Designing an antibody Fv against Gp21

The target is Gp21, a protein from Enquatrovirus; the sequence used here may be one domain of it.

Target sequence: MKVNVLRRKKVPFFQINCGSCFQHDDDYYMKCSYQSKEHFYGVNLQTGHLFTFDNNDFVYPVTLEACIPDPLNK

Starting Fv, with heavy and light variable domains: VH: EVQLVESGGGLVQPDGSLRLSCAVSGYSINNNSWWNWIRQTPGKGLEWVASVYSNGYAYYNPSVKGRITISRDGSKNTFYLQMNSLRAEDTAVYYCAKTGDDSYYWYFDVWGQGTLVTVSS VL: DIQLTQSPSSLSASVGDRVTITCRASKSVTEDDDNFLNWYQQKPGRAPKLLIYAASDLESGVPSRFSGSGSGTDFTLTISSLQPEDFATYYCQQSFSYPLTFGQGTKVEIK

Co-folded model of the target and the binder:
């Protein structure tokens, strides 16, 4: 069986859509719709911690899904 | 077919204000996409001005920060450029444009016809 | 800000000629093998039209005589056999760095 692995692409942070997810430094984030005059934000999806990002930081766009666990697999 | 049509250009006095409109047809501005203003002058060529996302999140070229506001009205399928404290260097043809559906490279795949803004001396 | 400098500023060529336009960035616009550089055609009195994105990917509906190449700081747009409808000004544009910037343009005139 052939397995084709698509090349992961980095984009600058400003290109991430609001509410979309990205990976940076091995952690997963969501770009926040809130912005201040000087700061742009992503929330760490594992910890809930809010981080600032520079618009020119390169990050990996990712598609993530949240699931409600099957009650039979506790 | 996606179409963008600018309106609201014209002659304006220095330090005056003007609001440009971009009416979008064939595509909802409420979709997850970026909507842009780009201006063109013989001296400076093409210059990106501002972008707005479907939720109102905005980016501005630092050259216009504080004088220009981009906004949207999803019920009219229209986005806007409010320009204040206008200067001679703001004289340009203003285009509205859609960022392409592939979010990787932020290219502008559909453009309006442009509207001329002239700031008199 | 990343400046994009195009060469030449203008050129004249005959129908059927091969035309090459260059775009040089003041800083690399490549991350890994991804090139954040796009090309547009603009005819007099009209809006720009996307030709090429990601340095080499042809936009749908664009004739195959247009091609793009390059990486890092040096990029090229080529028209393999110039047609009368290719009379226009051509612009490069980068999306590697905020704010987005365009080259100053290259005007192509048909002899």
């Amino acid at each position: 069986m052939k397995v084709n692995v698509l090349r992961r692409k980095k984009v600058p942070f400003f290109q991430i859509n609001c509410g979309s997810c990205f990976q940076h430094d091995d952690d997963y984030y969501m770009k926040c719709s809130y912005q201040s005059k000087e700061h742009f934000y992503g929330v760490n999806l594992q910890t809930g911690h809010l981080f600032t990002f520079d618009n020119n930081d390169f990050v990996y766009p990712v598609t993530l899904e949240a699931c409600i666990p099957d009650p039979l697999n506790k | 077919e996606v179409q963008l049509v600018e309106s609201g250009g014209g002659l304006v006095q220095p330090d005056g204000s003007l609001r440009l409109s971009c009416a979008v047809s064939g595509y909802s501005i409420n979709n997850n996409s970026w909507w842009n203003w780009i201006r063109q002058t013989p001296g400076k060529g093409l210059e990106w001005v501002a972008s707005v996302y479907s939720n109102g999140y905005a980016y501005y070229n630092p050259s216009v920060k504080g004088r220009i506001t981009i906004s949207r009205d999803g019920s009219k399928n229209t986005f806007y450029l409010q320009m204040n404290s206008l200067r001679a260097e703001d004289t340009a043809v203003y285009y509205c444009a859609k960022t392409g559906d592939d979010s990787y490279y932020w290219y502008f795949d559909v453009w309006g016809q442009g509207t001329l803004v002239t700031v008199s001396s | 800000d990343i400046q994009l400098t195009q060469s030449p500023s203008s050129l004249s060529a005959s129908v059927g000629d091969r035309v090459t336009i260059t775009c040089r960035a003041s800083k690399s616009v490549t991350e890994d093998d991804d090139n954040f550089l796009n090309w547009y055609q603009q005819k007099p009195g009209r809006a720009p039209k996307l030709l090429i994105y990601a340095a080499s990917d042809l936009e749908s509906g664009v004739p195959s005589r247009f091609s793009g190449s390059g990486s890092g700081t040096d990029f090229t747009l080529t028209i393999s056999s110039l047609q009368p409808e290719d009379f226009a000004t051509y612009y490069c544009q980068q999306s590697f760095s905020y704010p987005l910037t365009f080259g100053q343009g290259t005007k192509v005139e048909i002899k």

The site lies mostly in loops. It includes a basic stretch (Arg7, Lys9, Lys10), nonpolar side chains (Val11, Pro12, Cys18, Phe58, Pro61) and several amides (Asn17, Gln35, Asn55, Asn56). A helix contributes Phe14 and Gln15, and strands contribute Lys31 and Phe40.

Binder residues carry the prefix H: or L: for the heavy or light chain and are numbered sequentially along each, while target residues have no prefix. Each round mutates the parent, the best design so far. All structures and binding effects here are computed predictions, not experimental measurements.

Round 1 tests L:E31Y in CDR-L1, which is predicted to impair binding. In the parent, L:Glu31 forms a salt bridge with Lys10 and lies against both Lys10 and Phe58. Tyrosine is bulkier and has no charge to offer the lysine. The model cannot place this variant reliably, however, so the cause is uncertain. The starting design remains the parent.

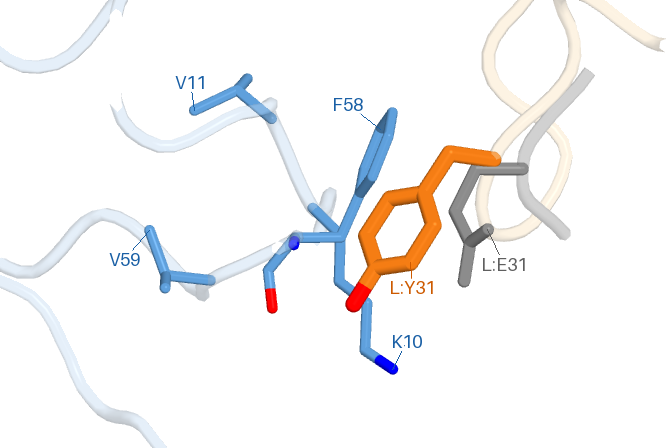
L:E31Y is overlaid on the parent's pose near Lys10, Val11 and Phe58, with the old side chain gray, the new one orange and target residues blue. In every panel, a dashed line is a polar contact in that particular model; a bond that most other predictions lack is treated as absent in the text.

Round 2 makes H:A58T in CDR-H2, and this is expected to help. The alanine hydrogen-bonds to Gln35 through its backbone alone. Threonine keeps that bond and adds one from its hydroxyl, while nearby H:Asn55 comes to rest against Cys18. Giving the glutamine's amide another polar partner plausibly explains the gain. The mutation is carried forward.

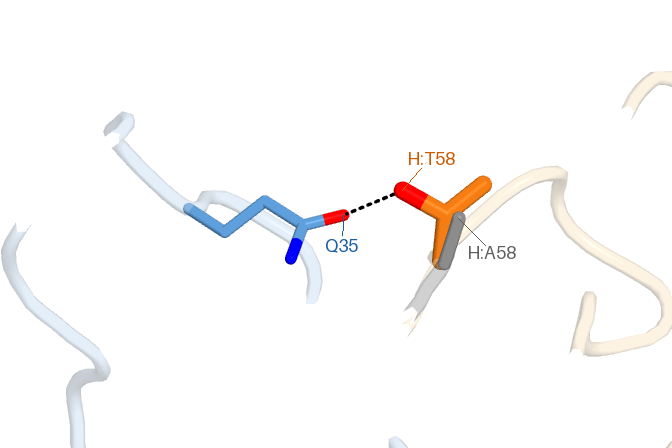
H:A58T is shown with target Gln35.

In round 3, H:Y104F in CDR-H3 leaves predicted binding about the same. The tyrosine lies against Val11 and Pro61; phenylalanine keeps both contacts and also meets Lys9, while L:Phe36 loses its contact with Gln15. The hydroxyl appears dispensable on this largely nonpolar patch. The parent is unchanged.

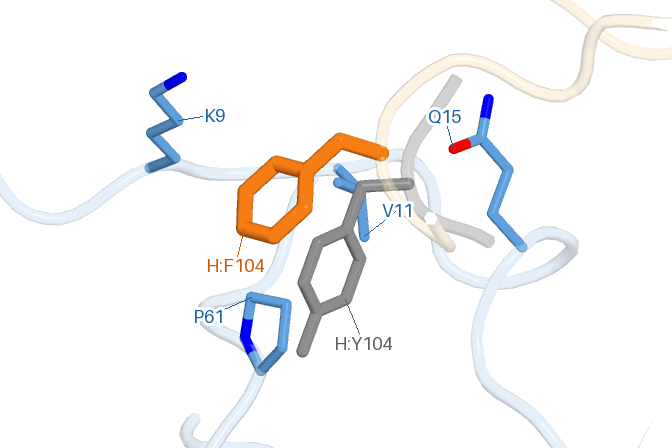
H:Y104F is shown among target Lys9, Val11, Gln15 and Pro61.

Round 4 introduces H:Y59T in CDR-H2, computed to be strongly unfavorable. H:Tyr59 fits against Phe14, Phe40 and Asn55 and hydrogen-bonds to Lys31 and Asn55. Threonine also has a hydroxyl, but is probably too short to reach those partners or cover the aromatic rings. This is an inference from the parent, since the variant has no dependable modelled pose. The tyrosine stays.

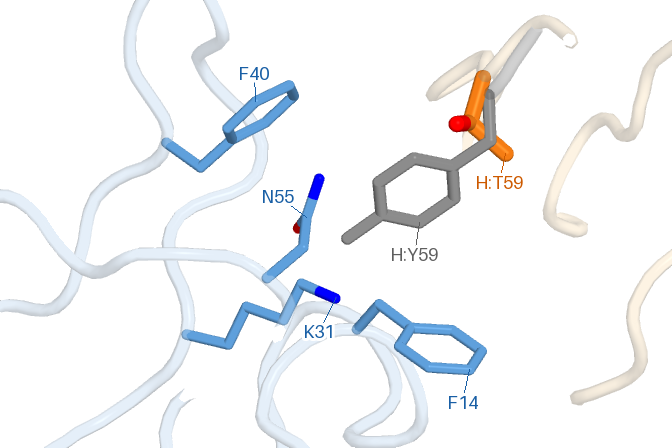
H:Y59T is overlaid on the parent's pose beside target Phe14, Lys31, Phe40 and Asn55.

Round 5, L:L100F in CDR-L3, gives a design much less likely to bind, by the model. L:Leu100 sits against Phe14. Another aromatic ring might seem a natural partner, but it is larger and more rigid than leucine and may not fit. The variant's placement is too uncertain to confirm a clash, and the mutation is dropped.

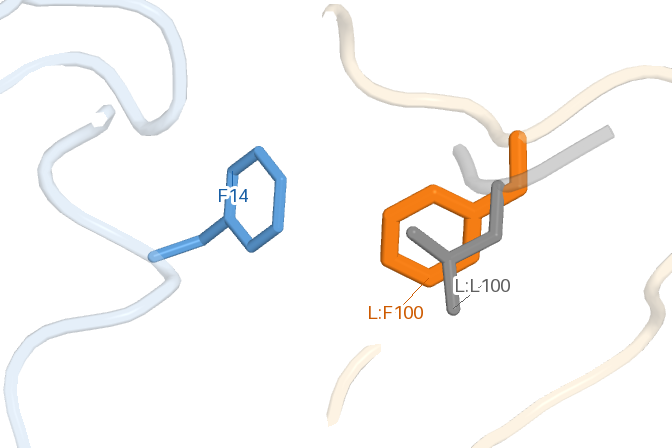
L:L100F is shown with target Phe14.

Round 6 tests L:Y98L, also in CDR-L3, and it is predicted to boost binding greatly. Like the tyrosine, leucine contacts Phe14 and Asn55 and makes a backbone hydrogen bond to Asn56. The differences lie elsewhere: H:Tyr59 trades its hydrogen bond to Asn55 for one to the backbone of Phe14, and L:Glu31 no longer packs against Lys10. A smaller nonpolar side chain may let its neighbors settle better around Phe14, though the contacts do not fully explain so large a gain. The parent now carries H:A58T/L:Y98L.

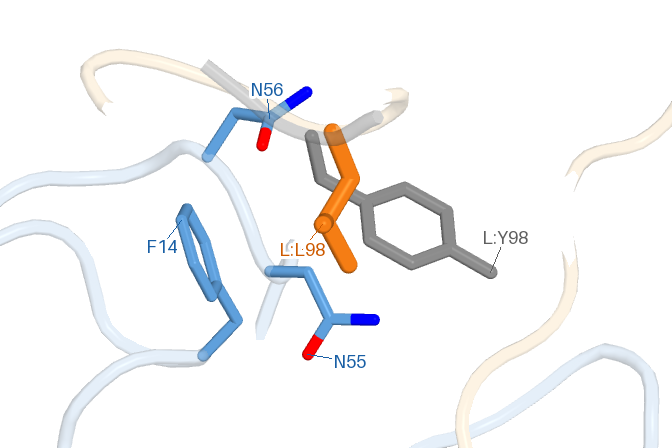
L:Y98L is shown beside target Phe14, Asn55 and Asn56.

In round 7, L:D57E in CDR-L2 is computed to be roughly neutral. Neither acid makes a lasting contact with the target, although L:Glu31 regains its packing against Lys10. Lengthening a side chain outside the interface, with the same charge, seems to matter little. It is not adopted.

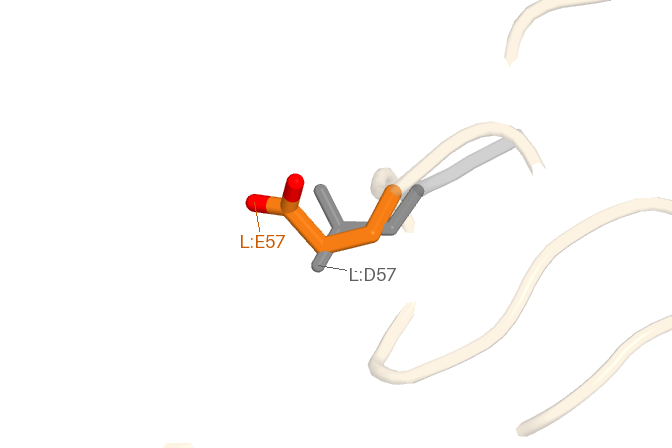
L:D57E is shown with no target residue near enough to draw.

Round 8 makes H:Y53F in CDR-H2, with essentially no predicted effect. Either ring lies against Asn17 and Cys18, which suggests that the flat aromatic surface does the work and the hydroxyl adds little. The parent keeps its tyrosine.

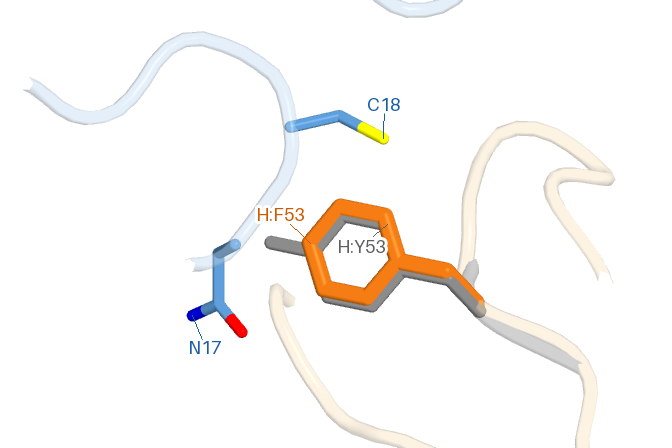
H:Y53F is shown with target Asn17 and Cys18.

Round 9 brings H:Y57K in the same loop, which is predicted to diminish binding sharply. H:Tyr57 spreads across Cys18, Lys31, Ser33 and Gln35. Lysine lacks that broad face and would bring a positive charge near Lys31. Either could be costly, but the model finds no trustworthy arrangement from which to judge. The mutation is discarded.

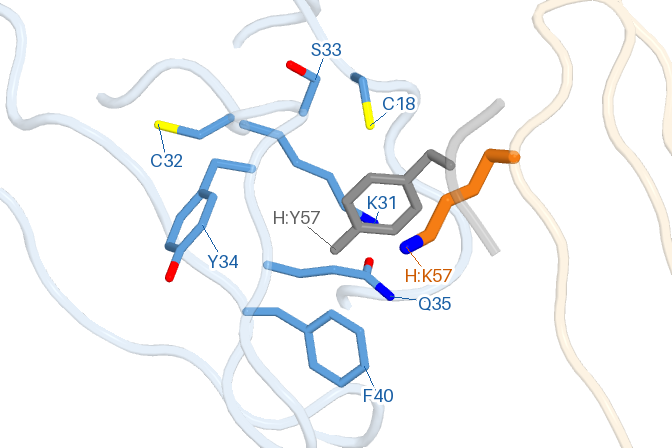
H:Y57K is shown among target residues including Cys18, Lys31, Ser33 and Gln35.

Round 10 tries L:F36I in CDR-L1, and it is expected to hurt. The parent's phenylalanine reaches Val11, Pro12, Gln15 and Phe58, whereas isoleucine retains only Phe58. H:Tyr57 gains contact with Phe40 and L:Asp34 gains a salt bridge with Lys9, apparently without making up the loss. The position seems to need the ring's reach as well as its hydrophobicity, and phenylalanine stays.

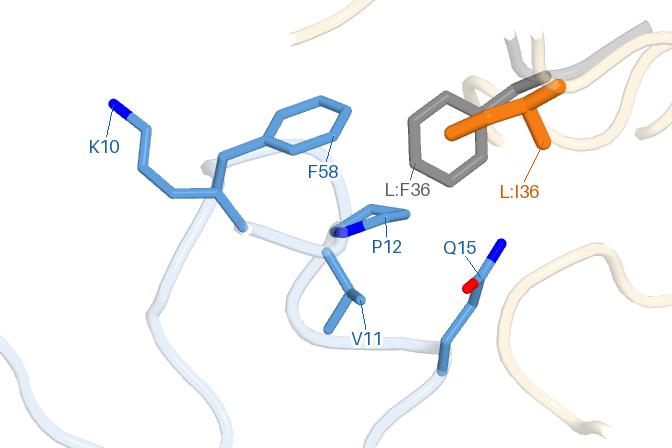
L:F36I is shown with target Lys10, Val11, Pro12, Gln15 and Phe58.

In round 11, L:L100N is computed to be unfavorable. Where leucine rests against Phe14, asparagine only grazes it. Elsewhere, framework residue H:Lys65 gains a hydrogen bond to the backbone of Lys37, and L:Glu31 packs against Lys10. Asparagine is near leucine in size but polar, so together with round 5 this suggests a need for a nonpolar side chain of moderate bulk. Leucine is retained.

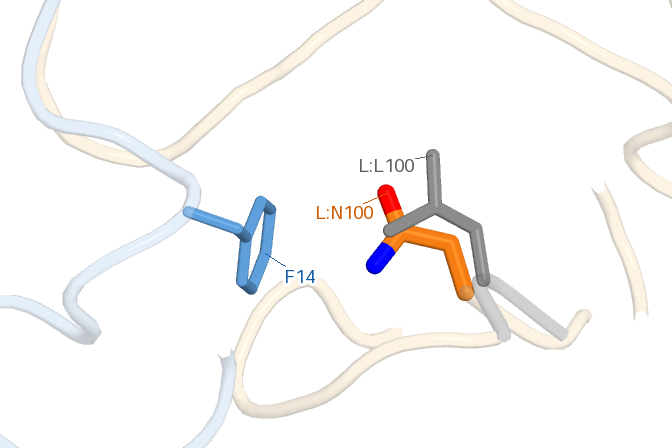
L:L100N is shown beside target Phe14.

Round 12 tests H:Y104D, which is expected neither to help nor to hurt. In the current parent, the tyrosine contacts Lys9, Val11 and Pro61 and makes a backbone hydrogen bond to Gln15. Aspartate keeps the Val11 contact and forms a salt bridge with Lys9. The charge pair may compensate for the lost interactions, an even trade between different chemistries. The parent stands.

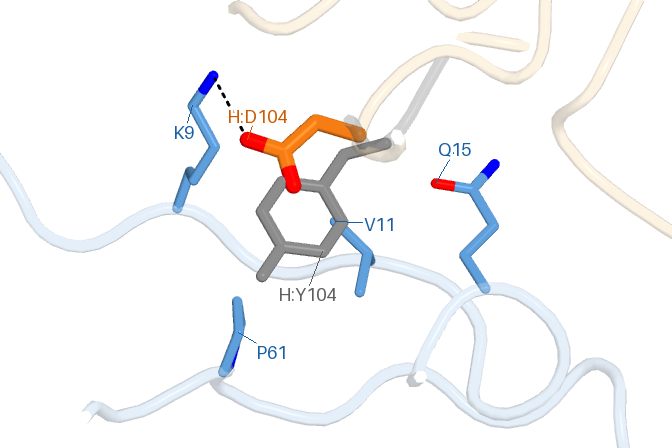
H:Y104D is shown among target Lys9, Val11, Gln15 and Pro61.

Round 13, H:Y53R, is predicted to impair binding severely. Arginine contacts Asn17 and hydrogen-bonds to it, but gives up the tyrosine's contact with Cys18. In addition, H:Trp34 loses its hydrogen bond to Asn17 and H:Asn55 loses Cys18. Since phenylalanine is tolerated here, the ring probably supports this whole group of contacts, and a new hydrogen bond does not replace it. The mutation is rejected.

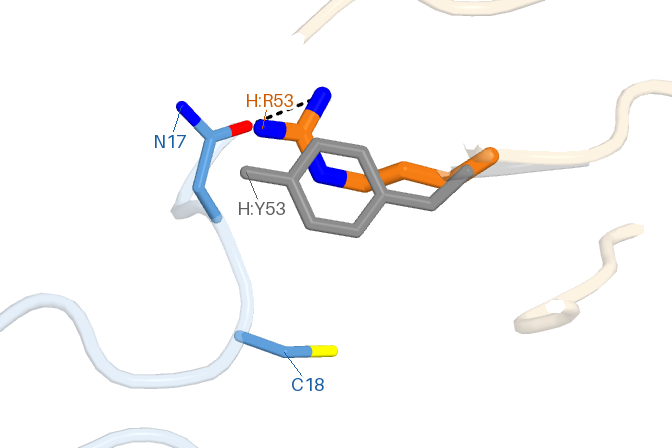
H:Y53R is shown beside target Asn17 and Cys18.

With L:L98E in round 14, the design is far less likely to bind, by the model. Glutamate still meets Phe14 and keeps the backbone bond to Asn56, and it hydrogen-bonds to Asn55 where leucine simply packs. The contacts alone do not explain the drop. A likely cost is stripping water from a carboxylate beside Phe14 with no salt bridge in return. Leucine remains.

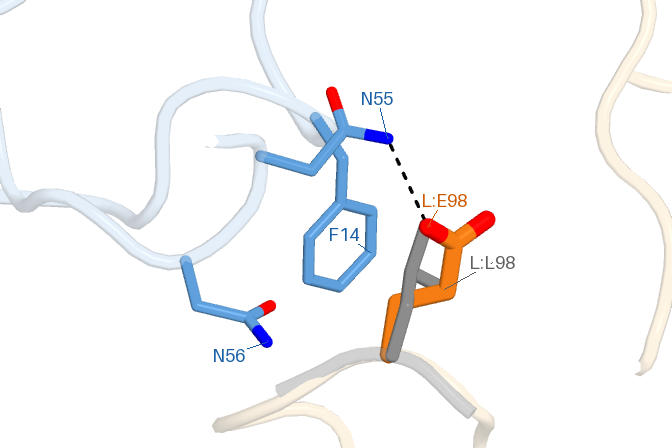
L:L98E is shown with target Phe14, Asn55 and Asn56.

Round 15 makes H:Y105Q in CDR-H3, which is predicted to improve binding. The tyrosine lies against Lys9 and hydrogen-bonds to it, while glutamine only brushes Lys9 and Gln15. Reduced contact does not account for a gain; perhaps a smaller, flexible side chain lets the loop sit more comfortably. The mutation joins the parent.

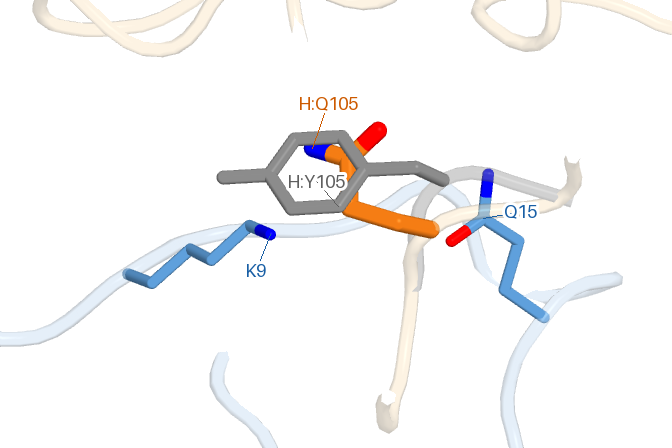
H:Y105Q is shown near target Lys9 and Gln15.

Round 16 applies L:E31Y to this newer parent, and predicted binding hardly changes. The glutamate's salt bridge with Lys10 gives way to a hydrogen bond and packing against the same lysine. Contact with Phe58 persists, while H:Tyr59 loses Phe40. The same mutation is unfavorable in round 1, so its effect may depend on the rest of the design, and the salt bridge does not appear essential. Glutamate is kept.

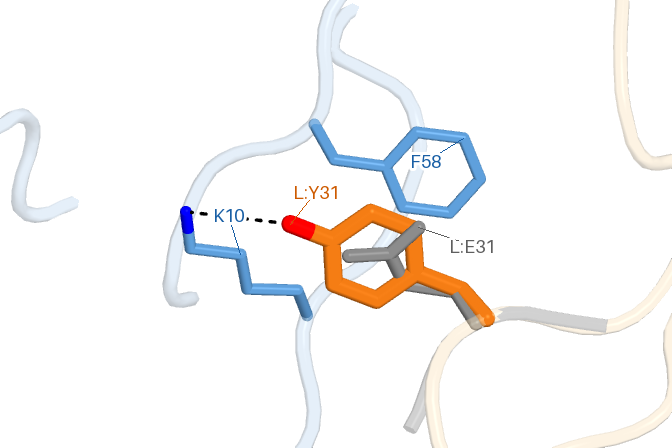
L:E31Y is shown with target Lys10 and Phe58.

In round 17, H:N55T in CDR-H2 is about as likely to bind as the parent, by the model. Asparagine rests against Cys18, whereas threonine only skims Cys18 and Ser33, and H:Tyr59 again loses Phe40. Neither lost contact seems to carry much weight. The parent is unchanged.

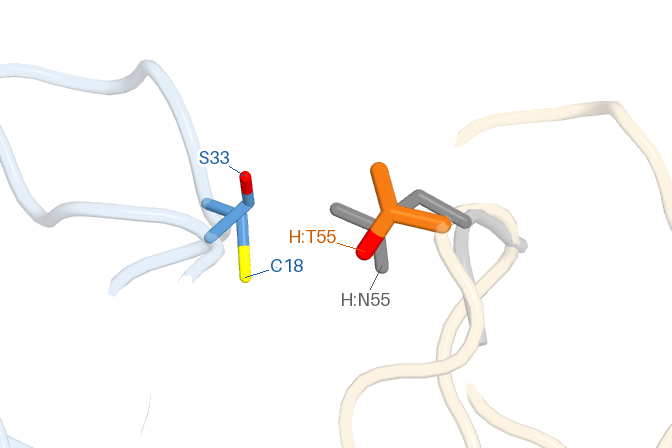
H:N55T is shown beside target Cys18 and Ser33.

Round 18 tests L:D32S in CDR-L1, computed to make little difference. Aspartate has only glancing contact with Arg7 and Lys10. Serine makes a backbone hydrogen bond to Arg7, and L:Glu31 regains packing against Lys10. An acid so loosely engaged with basic residues probably contributes little through its charge. The mutation is not carried forward.

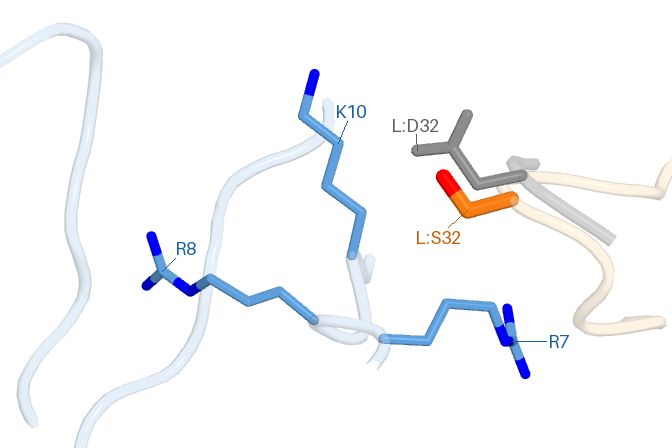
L:D32S is shown near target Arg7, Arg8 and Lys10.

The best design overall is H:A58T/H:Y105Q/L:Y98L. It is predicted to bind far better than the start, with moderate confidence in the modelled interface.

Final sequence: VH: EVQLVESGGGLVQPDGSLRLSCAVSGYSINNNSWWNWIRQTPGKGLEWVASVYSNGYTYYNPSVKGRITISRDGSKNTFYLQMNSLRAEDTAVYYCAKTGDDSYQWYFDVWGQGTLVTVSS VL: DIQLTQSPSSLSASVGDRVTITCRASKSVTEDDDNFLNWYQQKPGRAPKLLIYAASDLESGVPSRFSGSGSGTDFTLTISSLQPEDFATYYCQQSFSLPLTFGQGTKVEIK

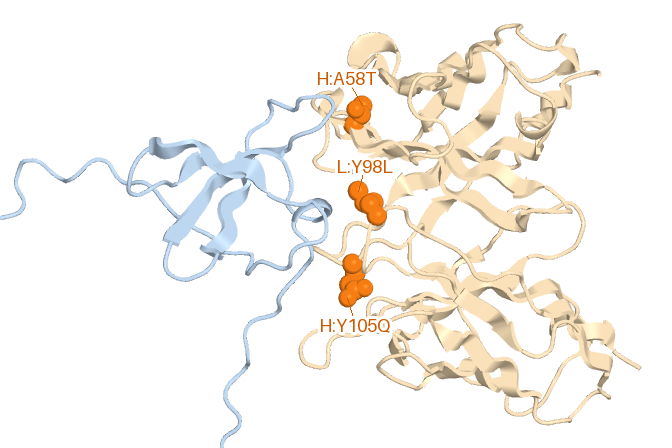
The final complex is shown with the target pale blue, the binder pale orange and the side chains changed by H:A58T/H:Y105Q/L:Y98L as orange spheres.

The predictions favor a binder that fits closely around target Phe14, using H:Tyr59, H:Trp106, L:Leu98 and L:Leu100, although the tryptophan is untested. Both light-chain positions favor a medium-sized aliphatic side chain over the aromatic, polar or charged alternatives tried. Rings are preferred where a broad surface needs covering: H:Tyr59 by Phe14 and Lys31, H:Tyr57 across Cys18 and Gln35, tyrosine or phenylalanine at H:53 over Asn17 and Cys18, and L:Phe36 against Val11, Pro12 and Phe58.

Around these, the predictions favor threonine at H:58 to hydrogen-bond with Gln35, and glutamine over tyrosine at H:105. They tolerate the changes tried at H:55, H:104, L:32 and L:57, and at L:31 only in the later parent. What they most disfavor is replacing the CDR-H2 rings with short or positively charged side chains, and putting extra bulk or a negative charge against Phe14.